Interviewer: The target is a Mut7-C RNAse domain-containing protein from Nitrospirota: MKFIADAMLGRLAKWLRILGFDVLYYPDVEDKEVLRIARQQERTILTRDTRLSKSKGLPGVIFINKDDVFDQLGQIGTLLDLRNAGLCGRCAICNGLLVDVSQKEEVRDIVPEFIYISSAGFKRCQNCGKVYWEGSHHRRIMERVEEVLSASSEQMAGGEEDKH

The starting minibinder is: MSKEEVIEVLMKAGLSESEAKKLLKKFEKEVEEAEKEYPEDYIDPFASLREIMIDYLKELIGEDGEVNPEKLKVLKKYLESN

The two are predicted to dock like this:
Amino acid sequence: MKFIADAMLGRLAKWLRILGFDVLYYPDVEDKEVLRIARQQERTILTRDTRLSKSKGLPGVIFINKDDVFDQLGQIGTLLDLRNAGLCGRCAICNGLLVDVSQKEEVRDIVPEFIYISSAGFKRCQNCGKVYWEGSHHRRIMERVEEVLSASSEQMAGGEEDKH
Amino acid sequence: MSKEEVIEVLMKAGLSESEAKKLLKKFEKEVEEAEKEYPEDYIDPFASLREIMIDYLKELIGEDGEVNPEKLKVLKKYLESN
Repeated sequence: MKFIADAMLGRLAKWLRILGFDVLYYPDVEDKEVLRIARQQERTILTRDTRLSKSKGLPGVIFINKDDVFDQLGQIGTLLDLRNAGLCGRCAICNGLLVDVSQKEEVRDIVPEFIYISSAGFKRCQNCGKVYWEGSHHRRIMERVEEVLSASSEQMAGGEEDKH
Repeated sequence: MSKEEVIEVLMKAGLSESEAKKLLKKFEKEVEEAEKEYPEDYIDPFASLREIMIDYLKELIGEDGEVNPEKLKVLKKYLESN
């Protein structure tokens, strides 16, 4: 499943890319262009705008009604498998595919010295060239995801007790 | 983790007080430089360089006081670089 995010969902788009999802995001693009791309490329729209959710002929629309990016991740986590989409498969900046760096000397002058000496491996975006390193941050990302999914599940299980 | 805690861990791993202080200073300098070179958004979804270094130090000495020899080797190589 491929996505395009509206202009208000830039941080969500970056997080979904890190988690392995194909998400287009253009901060200055108009809604008409978002709709055009979604139809042309068969992308599900991620949007906070109810007007976009009412458009006909779309491959799919997910309405995001939370303000905070982690609450947004909790909401979309009820619809997507955030745990198994391919962690660090996509560039957070440009949505390009990340590939392994076969010789770490290629990134020596790009990454911090401690990272170069200590890291088990590197990935690089095929499109924009941004370098990513493997290590404890993968664990921290997934710990944050588990925290978000656990909080979302508890909220749904607990329900609302008073409605006034 | 305080500066004093970092020095203590490094000395327990076998570094002299002078070496531990030099390494801490090198860590601090590199963290400062890295924060200038990496966009805030790039760092936000991943552990910062500081957090990566702290995790490395926490894993340097095991529960029974045994030093991880591969991590110590990396730290010594880093101390001697430049």

Designer: All structures and outcomes here are computed, not measured by experiment.

Interviewer: What is your verdict on the binder mutations E30R and Y78N: a help, a hindrance, or neither?

Designer: A large predicted hindrance. Binder E30, in helix 2, hydrogen-bonds to the backbone of target E113 and F114, while Y78, in helix 4, lies against both and I117. Arginine reverses the charge and asparagine removes an aromatic ring. The candidate cannot be placed reliably, so the starting sequence remains the working design.

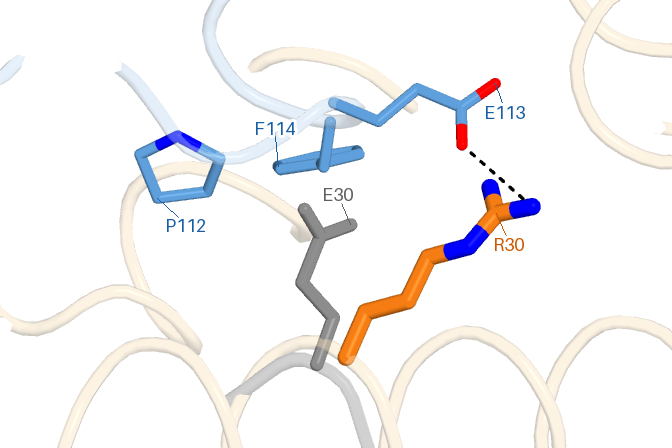
E30R beside target P112, E113 and F114, with the old side chain gray, the new one orange and target residues blue. The close-ups each come from a single predicted structure, whose polar contacts are dashed; the discussion ignores those that don't recur across predictions.

Interviewer: Is the binder improved by D41A, I43V and Y56T?

Designer: It appears so in the prediction, and all three carry forward. In the binder's loop, D41 only grazes target K14, whereas alanine nestles against target V111 and W133, which plausibly prefer a nonpolar neighbour. Position 43 makes no lasting contact either way. In helix 3, T56 keeps target F114 and trades S118 for I115. The binder also repositions, so no single mutation gets the credit.

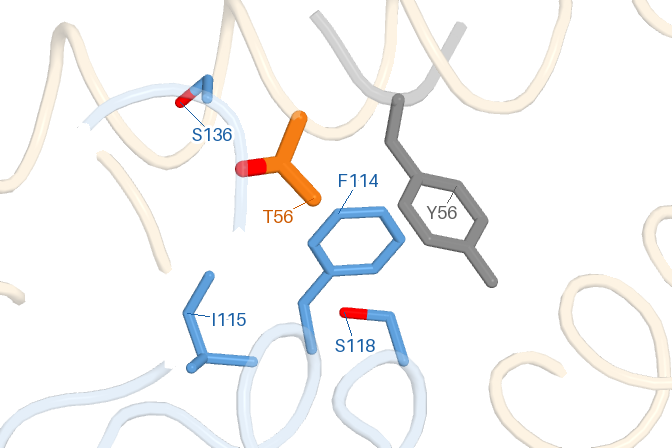
Y56T near target F114, I115 and S118, with the old binder overlaid on the new pose.

Interviewer: Would you keep or drop a candidate with P45K and V74M?

Designer: Drop it; predicted binding suffers badly. Loop residue P45 rests on target I18. Lysine instead meets target W133 and approaches the similarly charged K130. M74, in helix 4, extends valine's contact with target S118 to F114 and I117, but perhaps cannot offset the repulsion and the loss of proline's rigidity.

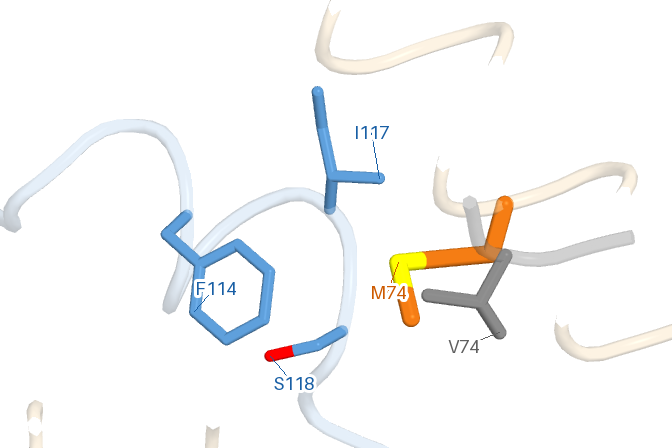
V74M beside target F114, I117 and S118.

Interviewer: With K26H, Y42V and S81R, does the binder hold on as well as before?

Designer: About as well, by prediction, and the working design stays. H26 loses lysine's salt bridge to target E113, while R81 forms one in place of serine's hydrogen bond, though near the target's positive R108. These effects may cancel. V42 retains tyrosine's backbone bond to target V131, which needs no particular side chain.

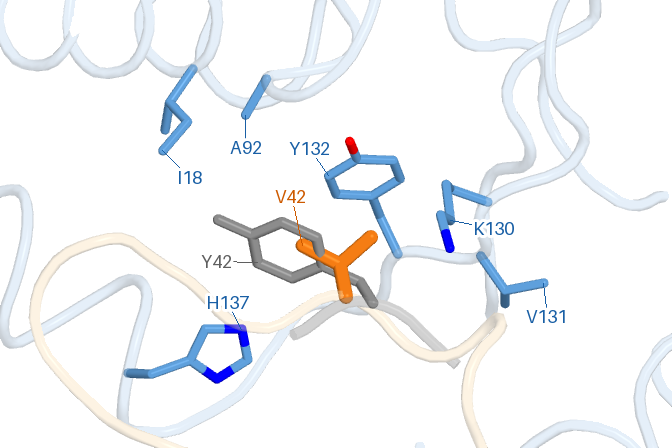
Y42V among target A92, K130, V131 and Y132.

Interviewer: How would E40K and F46M change engagement with the target?

Designer: They strengthen predicted engagement, and both are kept. Flexible M46 preserves phenylalanine's contact with target W15 and also reaches I141 and R144, while binder P45 regains W15. K40 retains the backbone bond to target V131 but turns a salt bridge with R124 into a like-charge encounter. The wider loop contacts may outweigh that, though neither mutation is tested alone.

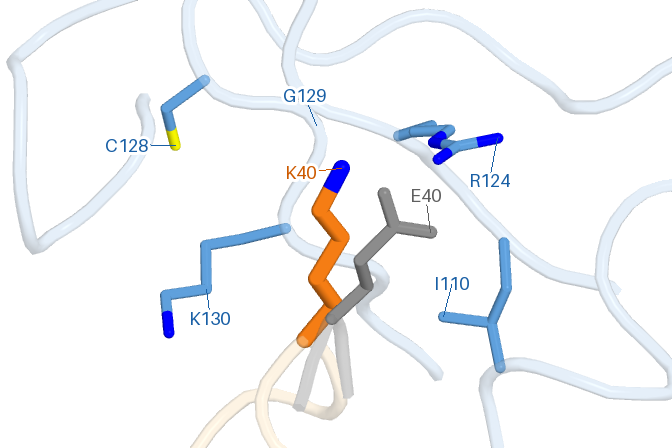
E40K near target R124, G129 and K130.

Interviewer: What is your best estimate: do Y42I, R50K and I52E strengthen, weaken or preserve binding?

Designer: They weaken it greatly, by this estimate. In helix 3, E52 exchanges isoleucine's contacts with target W133 and H137 for hydrogen bonds to S136, and position 50 stays unengaged. I42 touches target W133, but the binder moves, and its positions 39, 40 and 42 lose their backbone bonds to target K130 and V131. That separation from the target's strand may be the cost.

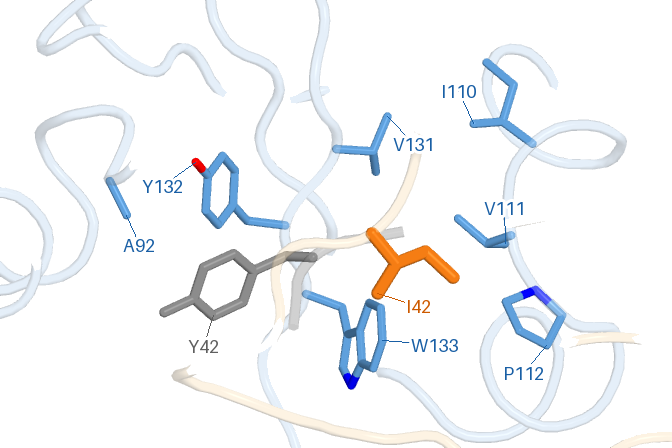
Y42I near target V131, Y132 and W133.

Interviewer: Are E30D, A47E and L49T a help, a hindrance, or neither?

Designer: A major hindrance, the prediction says. E47 bonds to target S136 and R140, where alanine hardly reaches. But the shorter D30 loses the bonds to the target's E113 and F114 backbone, and T49 only brushes the surface where leucine sits against target P112 and W133. The binder shifts and again loses loop backbone bonds, so the new polar contacts seem insufficient compensation.

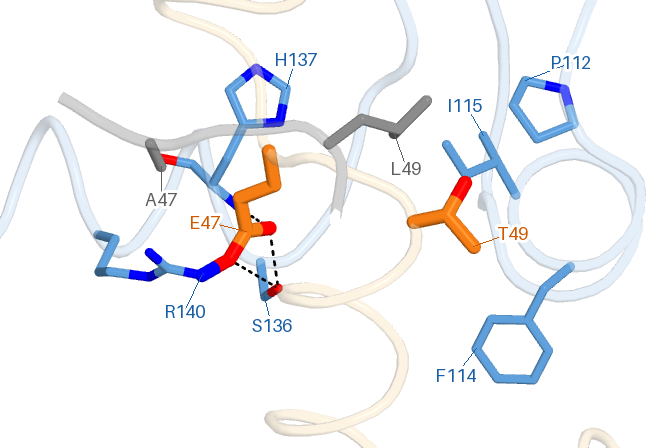
A47E and L49T near target P112, S136, H137 and R140, with the old binder superimposed on the new pose.

Interviewer: Do D44I, M46F and I52E improve the binder?

Designer: They appear to, computationally, and this becomes the working design. I44 lies against target W133 and H137, where aspartate has little purchase. The restored F46 covers target K14, W15, I18 and I141. E52 now hydrogen-bonds to target W133, S136 and H137 and pairs with R140, a polar network that isoleucine cannot make. Since I52E also appears in a failed candidate, its value may depend on how the neighbouring loop sits.

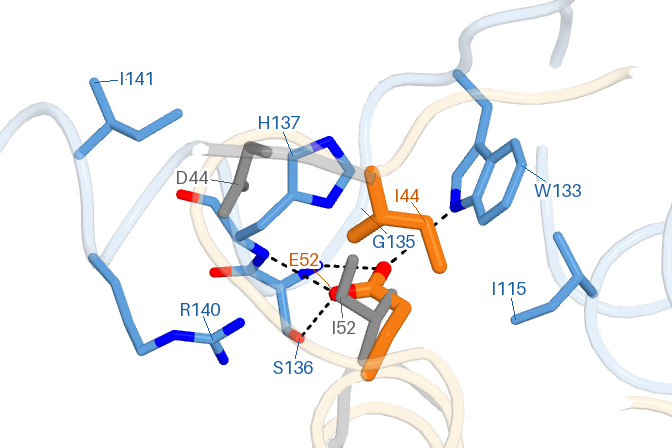
I52E and D44I beside target W133, S136, H137 and R140.

Interviewer: Would you keep or drop T56D, L60N and V74T?

Designer: Drop them; modelled binding suffers. Binder T56 and L60 both touch target F114. D56 still does, but puts a charge beside the ring, and N60 loses contact. T74 adds target I117 to valine's S118. This greasy patch probably dislikes the added polarity.

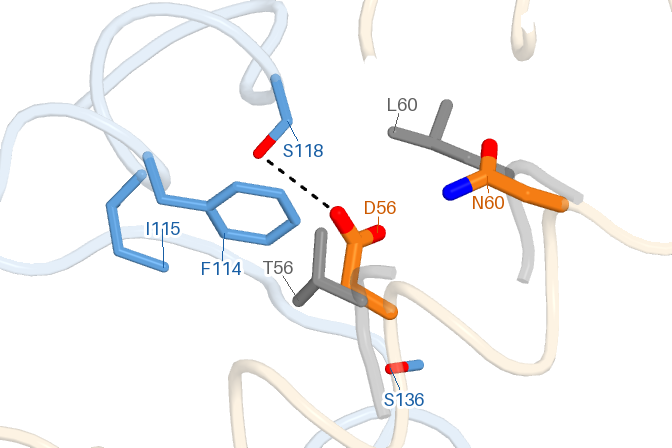
T56D and L60N near target F114, I115 and S118.

Interviewer: Does the hold on the target stay as good with P45E and F46L?

Designer: No, it is predicted to be far weaker. P45 fits against target I18, Y132 and H137, whereas glutamate touches only W133. L46 keeps none of phenylalanine's contacts, including target W15. The binder moves and loses backbone bonds to target K130 and V131, suggesting that the original pair anchors the loop.

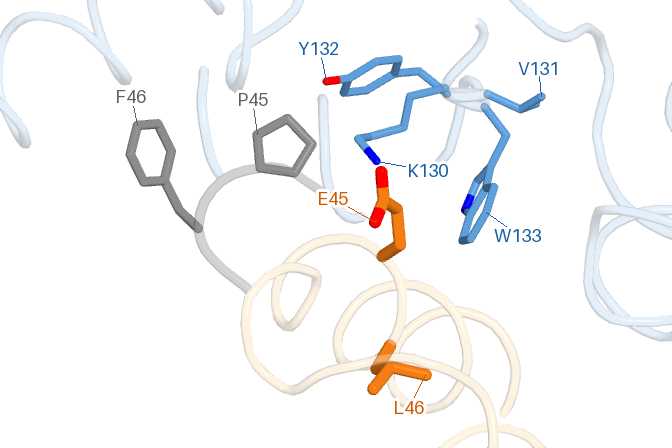
P45E and F46L near target K130, V131, Y132 and W133, with the old binder overlaid on the new pose.

Interviewer: What would E30K, T56S and K77Y do to engagement?

Designer: They sharply weaken it in the model. S56 still touches target F114, but Y77 loses lysine's contact with target I117, and K30 loses all of glutamate's contacts. Every candidate replacing E30 fares poorly, though always with other mutations. Its length and charge may both matter for reaching the target's backbone NH groups.

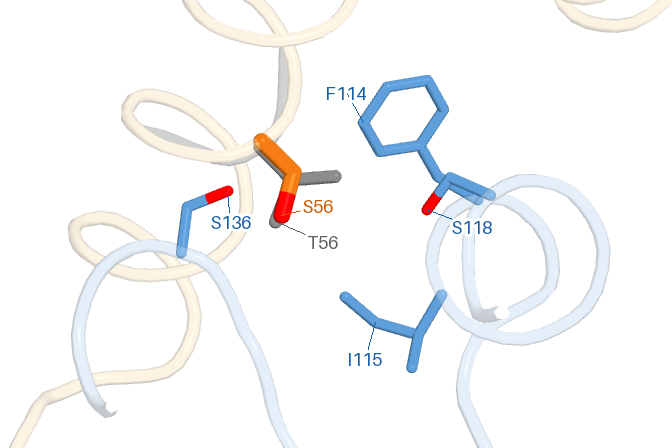
T56S near target F114, I115 and S118.

Interviewer: Do you estimate that A41L and E52R strengthen, weaken or preserve binding?

Designer: They weaken it severely, by this estimate. L41 touches target P112, V131 and W133 but loses alanine's backbone bond to V131, and the binder repositions. R52 touches only target W133, giving up glutamate's hydrogen bonds and its salt bridge to R140. A positive side chain probably suits this site poorly.

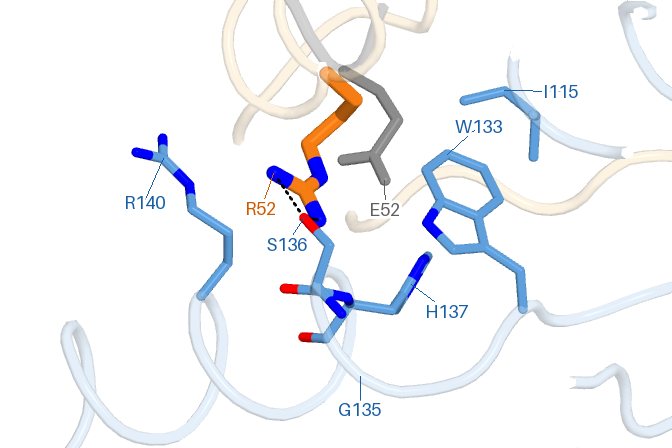
E52R near target W133, S136, H137 and R140.

Interviewer: What is your verdict on F27I, Y42F and D55S?

Designer: A substantial predicted hindrance. F42 matches tyrosine's contacts with target V111, P112, V131 and W133. However, I27, in helix 2, loses phenylalanine's contact with target F114, and S55, in helix 3, loses aspartate's salt bridge to target R140. Those two losses are the likelier explanation.

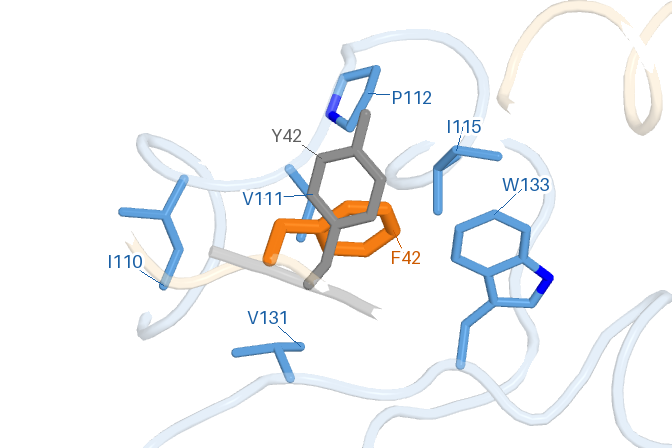
Y42F against target V111, P112, V131 and W133.

Interviewer: Is the binder improved by F27M and A41L?

Designer: It appears not; predicted binding worsens greatly. M27 still reaches target F114, as phenylalanine does, but L41 has no stable contact and the binder shifts. Both candidates with A41L lose that residue's backbone bond to target V131, hinting that leucine is too bulky for this loop arrangement.

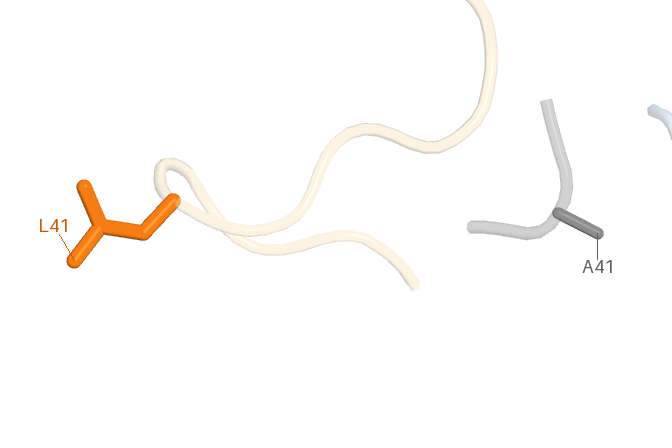
A41L, with the old binder laid over the new pose and no target residue near enough to draw.

Interviewer: Would you keep or drop F46Q, D55S and E59A?

Designer: Drop them; computed binding falls steeply. Polar Q46 abandons phenylalanine's largely hydrophobic site around target W15 and I18. S55 and A59 remove helix 3's acidic partners for target R140 and R139, respectively. Any of these losses could contribute.

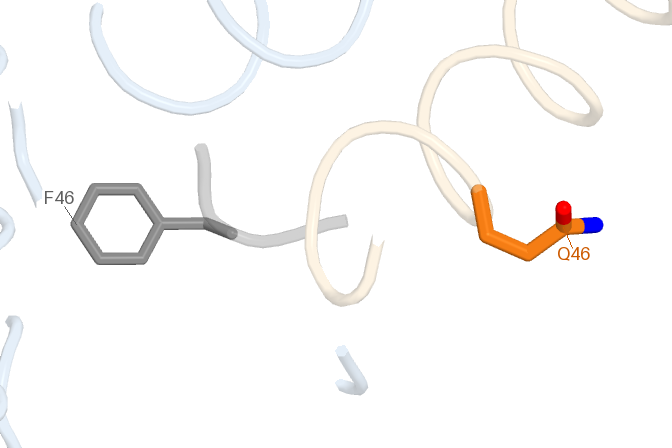
F46Q, with the old binder laid over the new pose and no target residue within drawing range.

Interviewer: Does a candidate with K40Y, L49Q and L60M hold on as well as before?

Designer: No, much less well in the prediction. Y40 bonds to the backbone of target V131 instead of K130, while binder A41 loses its V131 bond, suggesting that the loop slips along the strand. Q49 weakens leucine's contact with target P112. M60 keeps target F114 and adds S118, apparently too little to compensate.

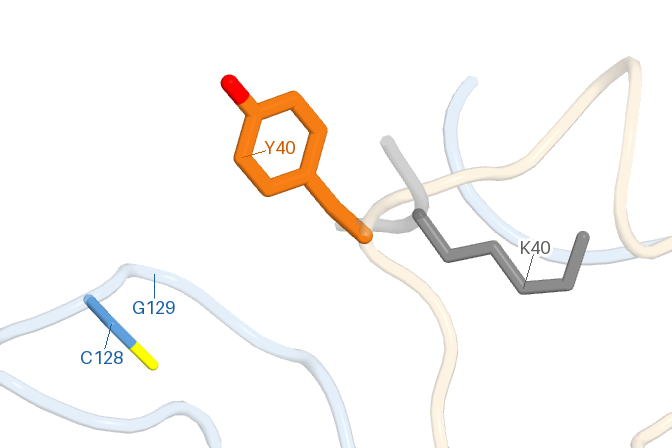
K40Y near target C128 and G129.

Interviewer: Which design comes out best, and what does this target want?

Designer: The best carries E40K, D41A, I43V, D44I, I52E and Y56T, with F46 restored. It is predicted to bind far better than the start, with a confidently modelled interface: MSKEEVIEVLMKAGLSESEAKKLLKKFEKEVEEAEKEYPKAYVIPFASLREEMIDTLKELIGEDGEVNPEKLKVLKKYLESN

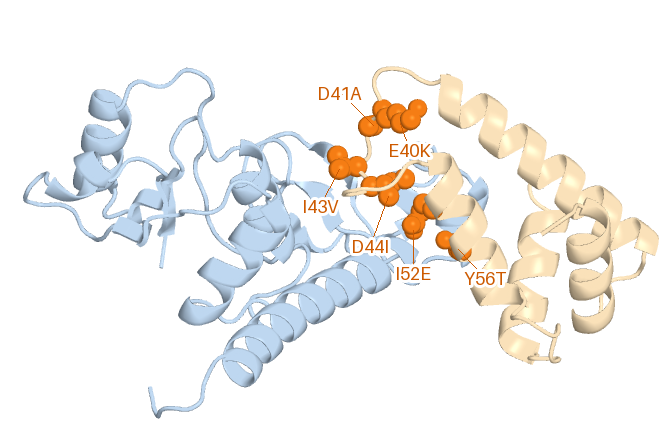
The final complex, with the target pale blue, the binder pale orange and side chains that differ from the start as orange spheres.

Designer: The predictions favor a binder loop whose backbone, at positions 40, 41 and 43, bonds to target K130 and V131. They favor a small residue at 41, and nonpolar surfaces from Y42 through F46 covering target W133, Y132, I18 and W15. Around target P112 and F114, they favor hydrophobic or aromatic binder residues such as F27, L49, M53, L60 and Y78, with uncharged T56. Acids belong at binder E30, facing the target's backbone, and at E52, D55 and E59, facing target S136, R139 and R140.

Because the mutations come in groups, the cautions are inferences: avoid replacing E30, enlarging A41, putting charge at 45, making 46 or the F114 patch polar, or removing the acids from helix 3.